The binder, a 64-residue minibinder of three helices, covers a patch of bacterial large ribosomal subunit protein bL9 where short helices flank a strand, mixing hydrophobic and charged side chains. Every structure and binding effect here is predicted by computer, and none is measured in a laboratory.

Target: MQIILREDLQGKGKAGEIIEVKDGFARNYLIPQGIAFPATDSFINVYKEEEKSTKRIAEKLRKGAISVQAALEGKVFTLKVKSGEEGKLFGSVTSQNIVDEVAKVGIELDKKKLKLDDNIKEIGEFEVPYKIHPEVDINIKVVVEAEEEATEE

Starting binder: SYRERAERLAKSSRISKMTLRAYAEEIEELVKRGDYEGARYALGDYLFLFDAYLIALKREREAQ

Co-folded model of the target and the binder:
């Protein structure tokens, strides 16, 4: 029977392709699992409307991510932490610290999308990859400085 | 399980009246051409989708 794929099927075809498969495979697996529709005009229309809506939503998300990228471009975020000798930090800079600092300029980051494998434990300049969107990336420029006035005042 | 799959579908936003209508049309066409086994499969697919649709409607009303 002919079916339209709703998603990629390894070795058989891509989403949106109309392919011929054995009736049992379609009726007992592909269609009940939501992987395919029967290739009728009505189901082809259902697929097209689903794809159009999905693409519209994905494009909105991509454009929103580009807007955030533009807002972050050229910005440097400075964090001050207590330091020991030779530029070693007494504490560290975490992904949450970066999120909090960026929030000060009105940009809310998702800390799970920050590519900070280990907390920053040294003074210096760092670029932290942030995957805003699968197609939109940015390196967040972070400057870690020693807090010189860690006094009781 | 059937119920777990229906609940997953209800949460997925892949439920529409347009899809329900497409299944109803498929069932009618299969019956008209005497493919009663195919119609029985399509009826099962329709009922599953309809059950998921009822779950989604209940979730919307409970969220109000």
């Amino acid at each position: 029977m002919q079916i339209i794929l709703r998603e990629d099927l390894q070795g058989k075809g891509k989403a949106g392709e109309i392919i011929e498969v054995k009736d049992g495979f379609a009726r007992n697996y592909l269609i009940p699992q939501g992987i395919a529709f029967p290739a009728t005009d009505s189901f082809i229309n259902v697929y097209k409307e689903e794809e159009k809506s999905t693409k519209r939503i994905a494009e909105k998300l991509r454009k929103g991510a580009i807007s955030v990228q533009a807002a972050l471009e050229g910005k440097v975020f400075t964090l001050k932490v207590k330091s020991g000798e030779e530029g070693k930090l007494f504490g560290s800079v975490t992904s949450q610290n970066i999120v909090d600092e960026v929030a000060k300029v009105g940009i809310e980051l998702d800390k799970k999308k920050l590519k900070l494998d280990d907390n920053i434990k040294e003074i210096g300049e760092f670029e932290v990859p942030y995957k805003i969107h699968p197609e939109v990336d940015i390196n967040i420029k972070v400057v870690v400085e020693a807090e010189e006035e860690a006094t009781e005042e | 399980s059937y119920r777990e799959r229906a609940e997953r579908l209800a949460k997925s936003s892949r439920i529409s009246k347009m899809t329900l209508r497409a299944y109803a049309e498929e069932i009618e066409e299969l019956v008209k051409r005497g493919d009663y086994e195919g119609a029985r499969y399509a009826l099962g697919d329709y009922l599953f989708l309809f059950d998921a649709y009822l779950i989604a409607l209940k979730r919307e009303r409970e969220a109000q």

Each mutant is made from the working design, the best so far, and compared with it. Swaps always refer to the binder.

Problem: Asp45, in the binder's third helix, grazes the target's Ile31 and Pro32. What happens to binding with D45S?

Solution: Predicted binding deteriorates sharply, and the mutant has no reliable placement on the target. Serine is shorter and uncharged, but such light contacts do not explain the loss.

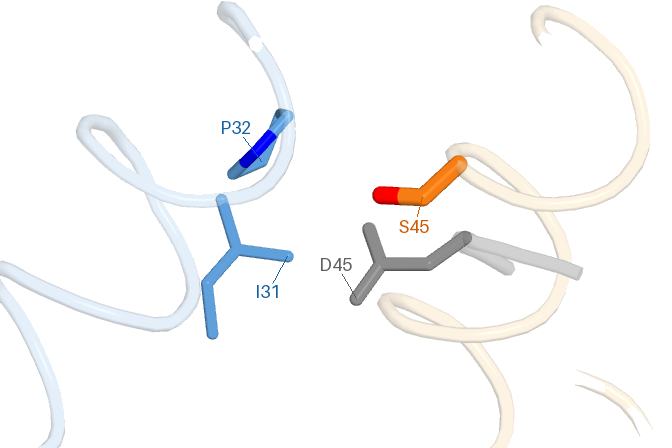
D45S beside the target's Ile31 and Pro32, with the old side chain gray, the new one orange and target residues blue. In every panel, a dashed line is a polar contact in that particular model; some don't hold up in repeat predictions, and the text doesn't count them.

Problem: In the binder's second helix, Met18 lies against the target's Asn45, Val46 and Glu49, and Ala22 against its Ser42 and Phe43. Would M18L/A22P outcompete the working design?

Solution: No, it is predicted to lose badly, with no convincing binding mode. Proline may disrupt the helix, though either swap could be responsible.

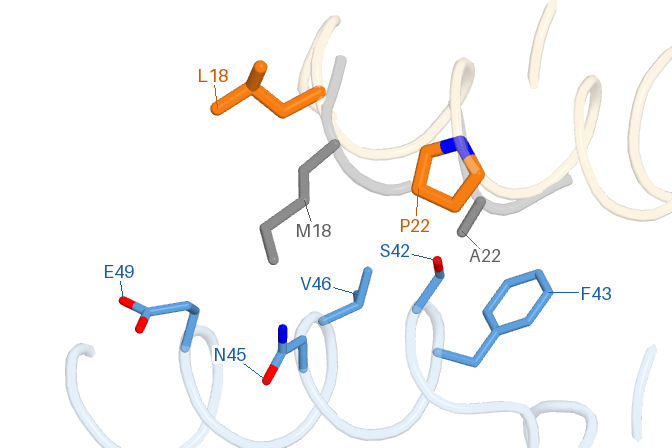
M18L/A22P laid onto the earlier pose, near target Ser42, Phe43, Asn45, Val46 and Glu49.

Problem: Does binding get worse or better with M18A/A22L, at the same two contact positions?

Solution: Much worse, by prediction, and the docking is uncertain. Alanine may leave a gap over the target's Val46, while leucine may crowd its Phe43.

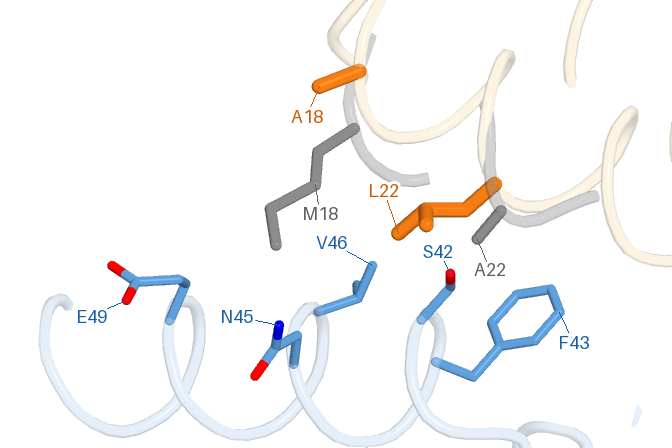
M18A/A22L laid onto the earlier pose, near target Ser42, Phe43, Asn45, Val46 and Glu49.

Problem: The binder's third-helix Tyr41 rests on the target's Arg27 and Asn28. Would dropping Y41W from the panel mean missing a better binder?

Solution: No, predicted binding falls steeply and no dependable complex emerges. The larger ring may be hard to accommodate in this particular design.

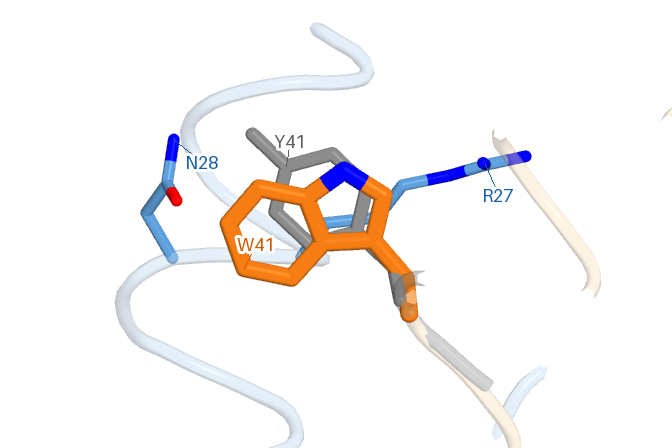
Y41W beside target Arg27 and Asn28.

Problem: The binder's second-helix Arg14 sits near a like charge, the target's Arg6, and Ala22 meets the target's Ser42 and Phe43. What does R14K/A22V do to binding?

Solution: It is expected to deteriorate greatly, with no settled position. Lysine keeps the positive charge and branched valine may be too wide, but their effects cannot be separated.

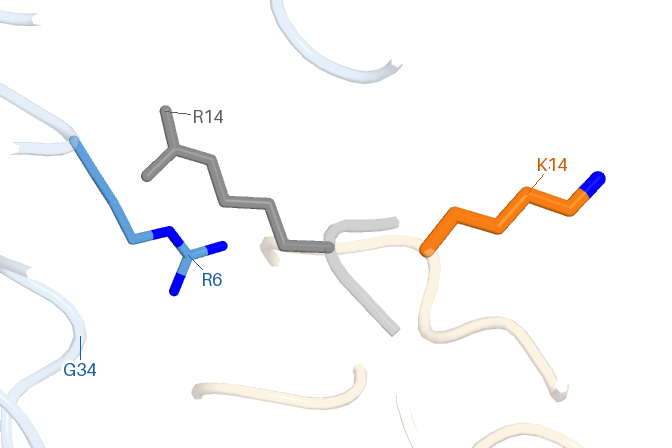
R14K laid onto the earlier pose, near target Arg6 and Gly34.

Problem: Gly38, in the binder's third helix, just brushes the target's Arg27. Would G38Y outcompete the working design?

Solution: No, it is predicted to lose heavily and cannot be placed with confidence. There may be no room for a ring where glycine sits.

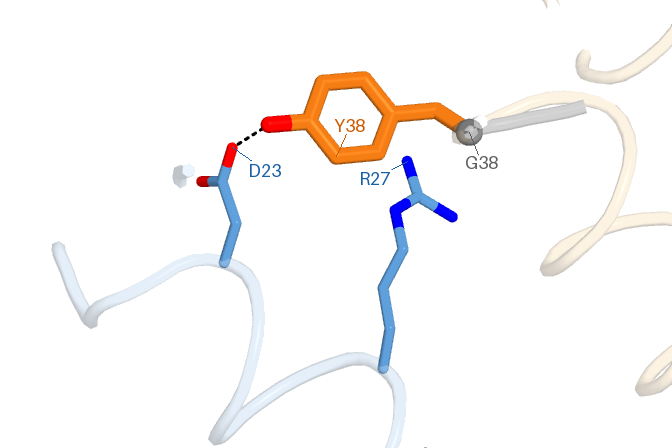
G38Y near target Asp23 and Arg27.

Problem: Is binding worse or better with M18I alone, where methionine covers the target's Asn45, Val46 and Glu49?

Solution: Far worse in the model, with no trustworthy fit. Isoleucine is also hydrophobic, so methionine's length and flexibility are probably what suit this surface.

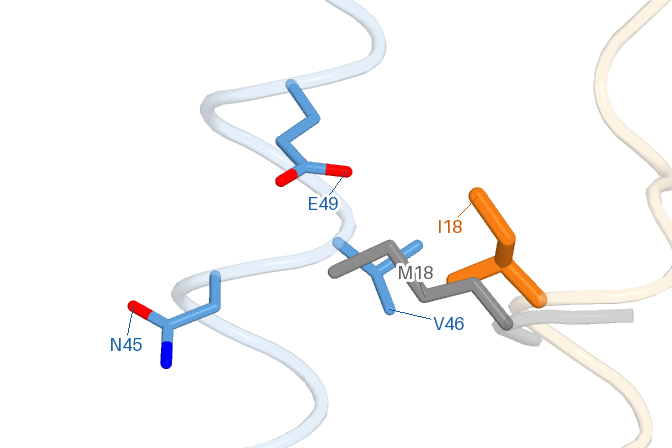
M18I beside target Asn45, Val46 and Glu49.

Problem: Neither Arg33 in the binder's second helix nor Leu49 in its third keeps steady contact with the target. Would dropping R33K/L49Y mean missing a better binder?

Solution: Yes, it is predicted to bind better and becomes the working design. Neither new residue holds a lasting contact, but the binder's Glu26 now meets the target's Pro38. The benefit may be indirect and cannot be assigned to either swap.

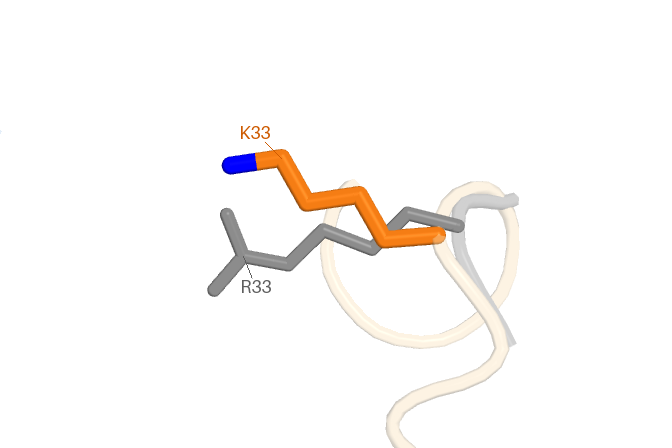
R33K, with no target residue close enough to draw.

Problem: The binder's second-helix Glu25 hydrogen bonds to the target's Ser42. What happens to binding with E25F?

Solution: Computed binding deteriorates sharply. The ring leans on the target's Val46, while binder Thr19, Glu26 and Tyr41 lose their contacts with target Val46, Pro38 and Asn28, respectively. The bulky ring probably unsettles the wider interface.

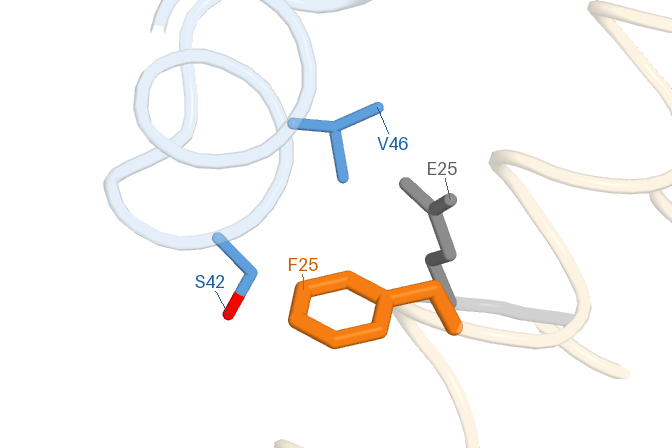
E25F near target Ser42 and Val46, with the old binder laid onto the new pose.

Problem: Would A22D, replacing the methyl group that meets the target's Ser42 and Phe43, outcompete the working design?

Solution: No, it is expected to lose by a wide margin, with no credible docking. This spot seems to need a small, nonpolar side chain, and aspartate is both larger and charged.

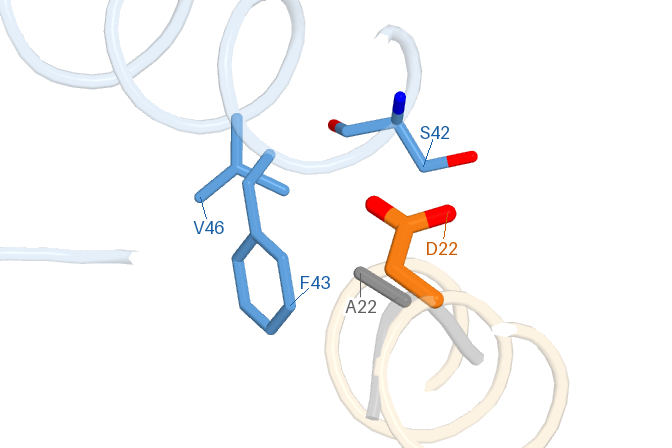
A22D laid onto the earlier pose, near target Ser42, Phe43 and Val46.

Problem: Glu26, in the binder's second helix, lies against the target's Pro38. Does binding get worse or better with E26Y?

Solution: Better, by prediction, so the swap joins the working design. Tyrosine keeps the Pro38 contact and adds the target's Thr40 and Phe43. Its ring probably covers this largely nonpolar patch better than a carboxylate can.

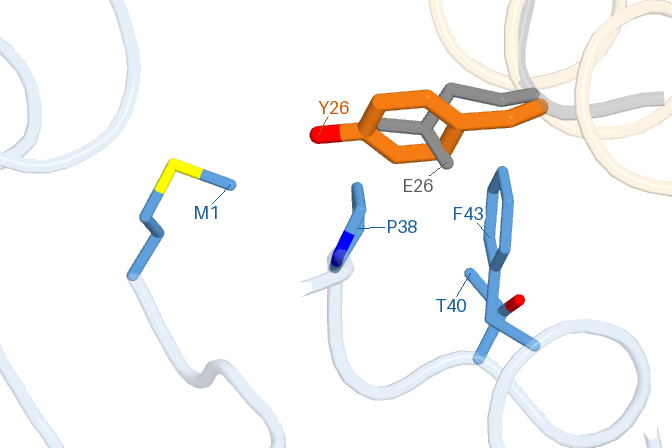
E26Y among target Met1, Pro38, Thr40 and Phe43.

Problem: Asp35, in a binder loop, forms a salt bridge with the target's Arg27. Would dropping D35E mean missing a better binder?

Solution: No, predicted binding is about the same, and the swap is not kept. Glutamate only skims Arg27, suggesting that the bridge contributes little.

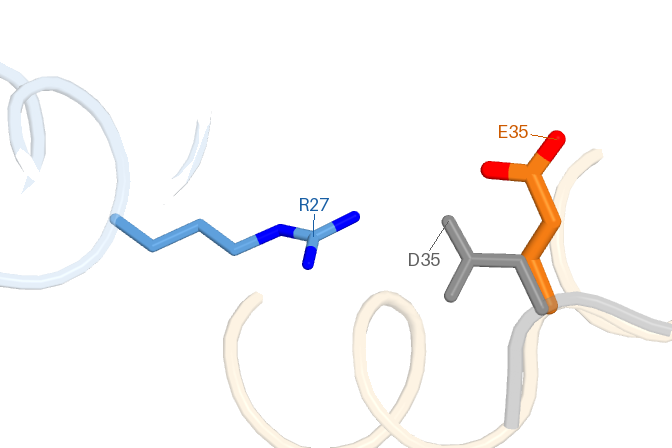
D35E beside target Arg27.

Problem: The binder's Tyr41 now hydrogen bonds to the target's Asn28 as well as resting on it and Arg27. What does Y41W do in this background?

Solution: Predicted binding stays level, so tyrosine remains. Tryptophan keeps both packing contacts without the hydrogen bond. The improved interface may tolerate a swap that the starting one could not.

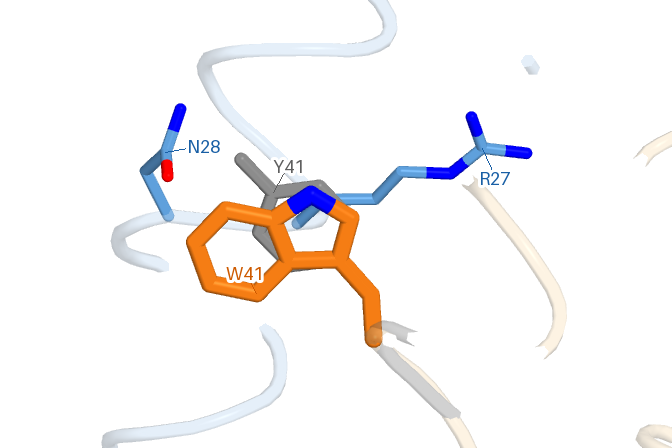
Y41W against target Arg27 and Asn28.

Problem: Would E25K/D35L, replacing the binder's polar partners for the target's Ser42 and Arg27, outcompete the working design?

Solution: No, they are evenly matched in the model, and neither swap is kept. Lysine grazes Ser42, leucine has no stable contact, and binder Tyr41 no longer rests on target Asn28. Both polar links look dispensable, which points to ring bulk as the trouble with E25F.

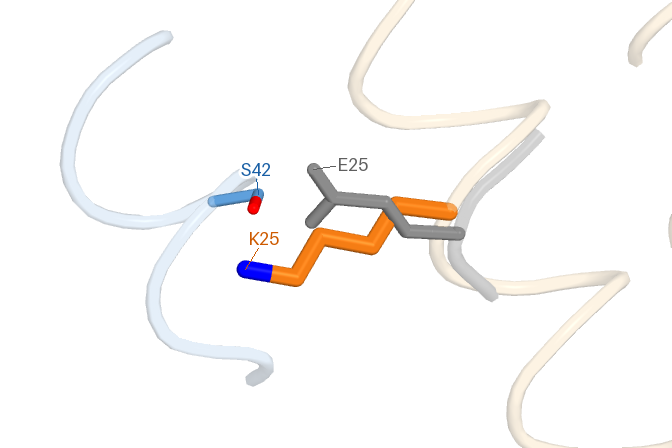
E25K beside target Ser42.

Problem: In the binder's second helix, Met18 covers the target's Asn45, Val46 and Glu49, and Tyr23 meets its Phe43. Is binding worse or better with M18Y/Y23L?

Solution: Worse, by prediction. The binder shifts: Leu23 still meets Phe43, but Tyr18 only brushes Val46, and Thr19 loses that residue. A new hydrogen bond from binder Tyr49 to the backbone of target Ile31 apparently cannot make up for the lost packing.

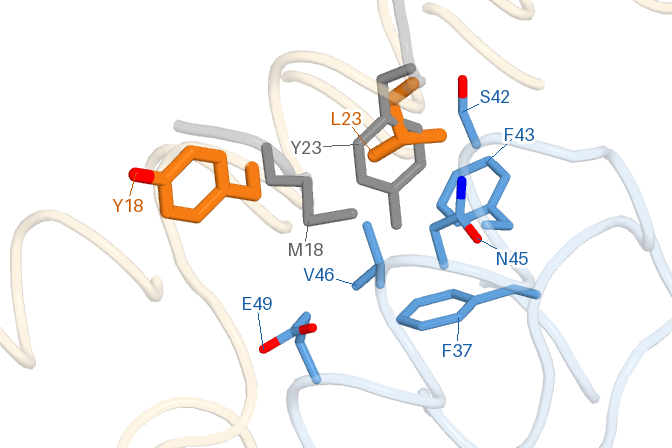
M18Y/Y23L near target Phe37, Ser42, Phe43, Asn45, Val46 and Glu49.

Problem: The binder's first-helix Arg5 grazes the target's Pro32, and Ala22 sits against its Ser42 and Phe43. Would dropping R5I/A22M mean missing a better binder?

Solution: No, expected binding declines drastically and the placement is unreliable. Methionine may overfill alanine's space, though losing arginine could also matter.

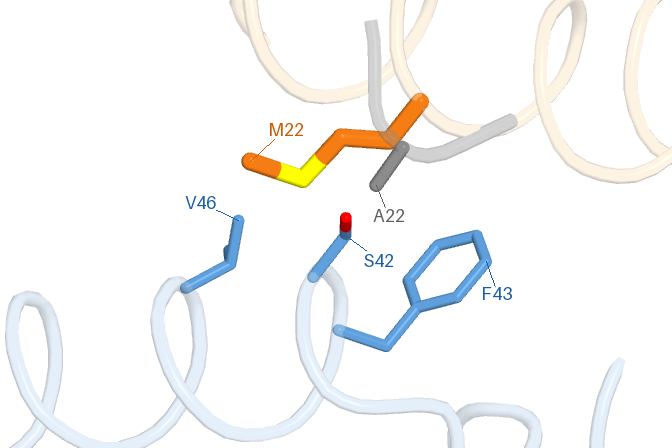
A22M near target Ser42, Phe43 and Val46.

Problem: The binder's second-helix Thr19 touches the target's Phe37 and Val46, while third-helix Lys58 has no steady partner. What happens to binding with T19I/K58R?

Solution: Predicted binding improves, and both swaps enter the working design. Ile19 keeps both contacts, and Arg58 gains none. Binder Arg14 leaves target Arg6 and Glu50 for a salt bridge with Glu49, while binder Arg5 and Leu9 settle against target Gln33 and Gly34. Isoleucine plausibly suits its hydrophobic neighbors better than threonine, though neither swap is tested alone.

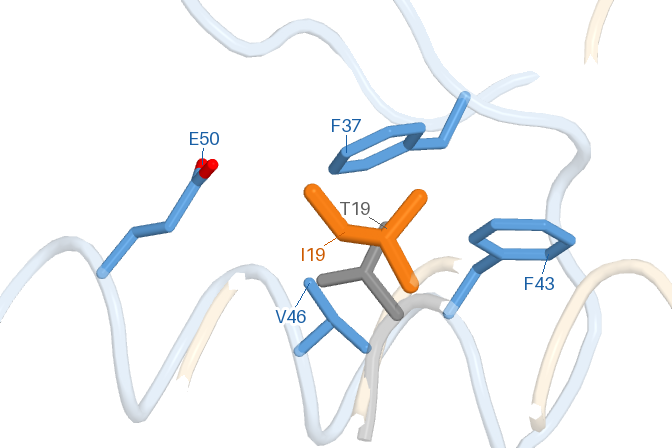
T19I among target Phe37, Phe43, Val46 and Glu50.

Problem: The binder's Glu25 hydrogen bonds to the target's Ser42, and Tyr26 covers its Pro38, Thr40 and Phe43. Would E25F/Y26R outcompete the working design?

Solution: No, it is predicted to lose badly. Both new residues merely skim Ser42, and Phe25 also brushes Val46. Binder Ile15 loses target Glu49, and binder Tyr41 lets go of Asn28. Uncovering the nonpolar patch probably hurts, but E25F is harmful even alone.

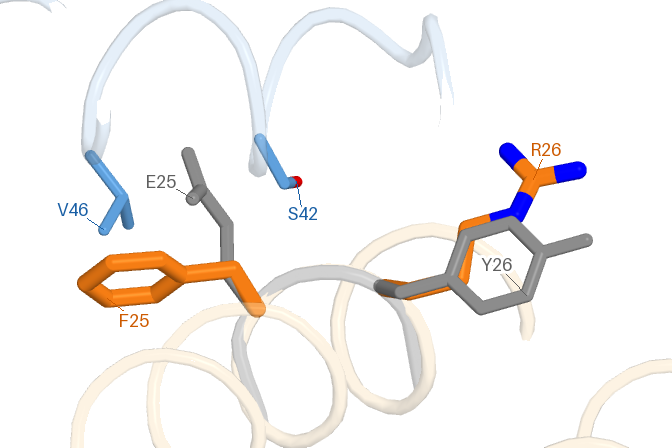
E25F/Y26R near target Ser42 and Val46, with the old binder laid onto the new pose.

Problem: The binder's Ile19 meets the target's Phe37 and Val46, and Ala22 its Ser42 and Phe43. Does binding get worse or better with I19P/A22F?

Solution: Much worse in the model, with no secure binding mode. Proline may distort the helix, and phenylalanine may not fit where alanine does.

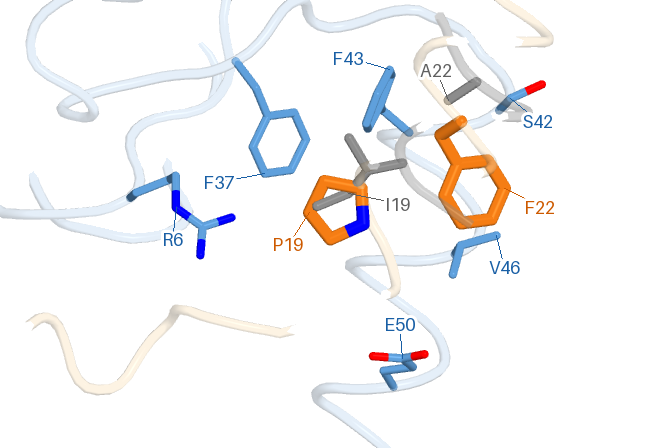
I19P/A22F near target Arg6, Phe37, Ser42, Phe43, Val46 and Glu50.

The best design overall carries T19I/E26Y/R33K/L49Y/K58R. It is predicted to bind far better than the starting binder, with a confidently modelled interface.

Final binder: SYRERAERLAKSSRISKMILRAYAEYIEELVKKGDYEGARYALGDYLFYFDAYLIALRREREAQ

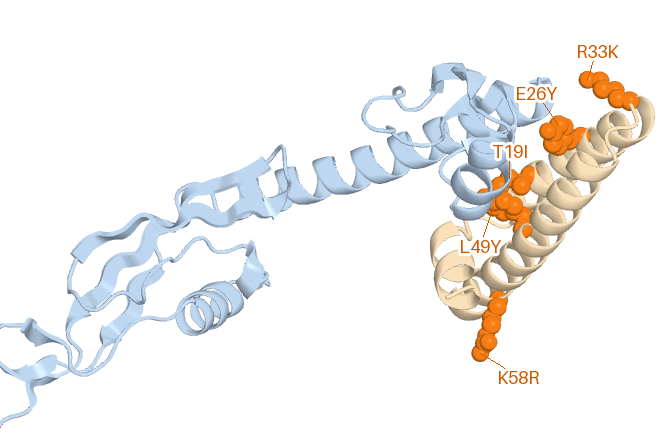
The final complex, with the target pale blue, the binder pale orange and side chains that differ from the start as orange spheres.

The predictions favor a binder whose second helix lays nonpolar side chains over the target's Phe37, Pro38, Phe43 and Val46. That means flexible methionine at binder position 18, hydrophobic isoleucine at 19, small alanine at 22 and tyrosine at 26, with Tyr23 also meeting target Phe43. Every mutant that replaces Met18 or Ala22 fares worse, although most carry a second swap.

Around this core, the modelled interface pairs binder Arg14 with target Glu49 and binder Arg5 with the backbone of target Pro32. An aromatic ring at binder position 41, preferably tyrosine, covers target Arg27 and Asn28. Binder Tyr49, initially without a steady partner, ends up against target Phe37 and hydrogen bonded to Arg6. The polar links from binder Glu25 and Asp35 appear optional.

The predictions argue against bulk or charge at binder position 22, phenylalanine at 25 and proline within the second helix. On evidence from the starting design alone, they also disfavor tyrosine at 38 and serine at 45.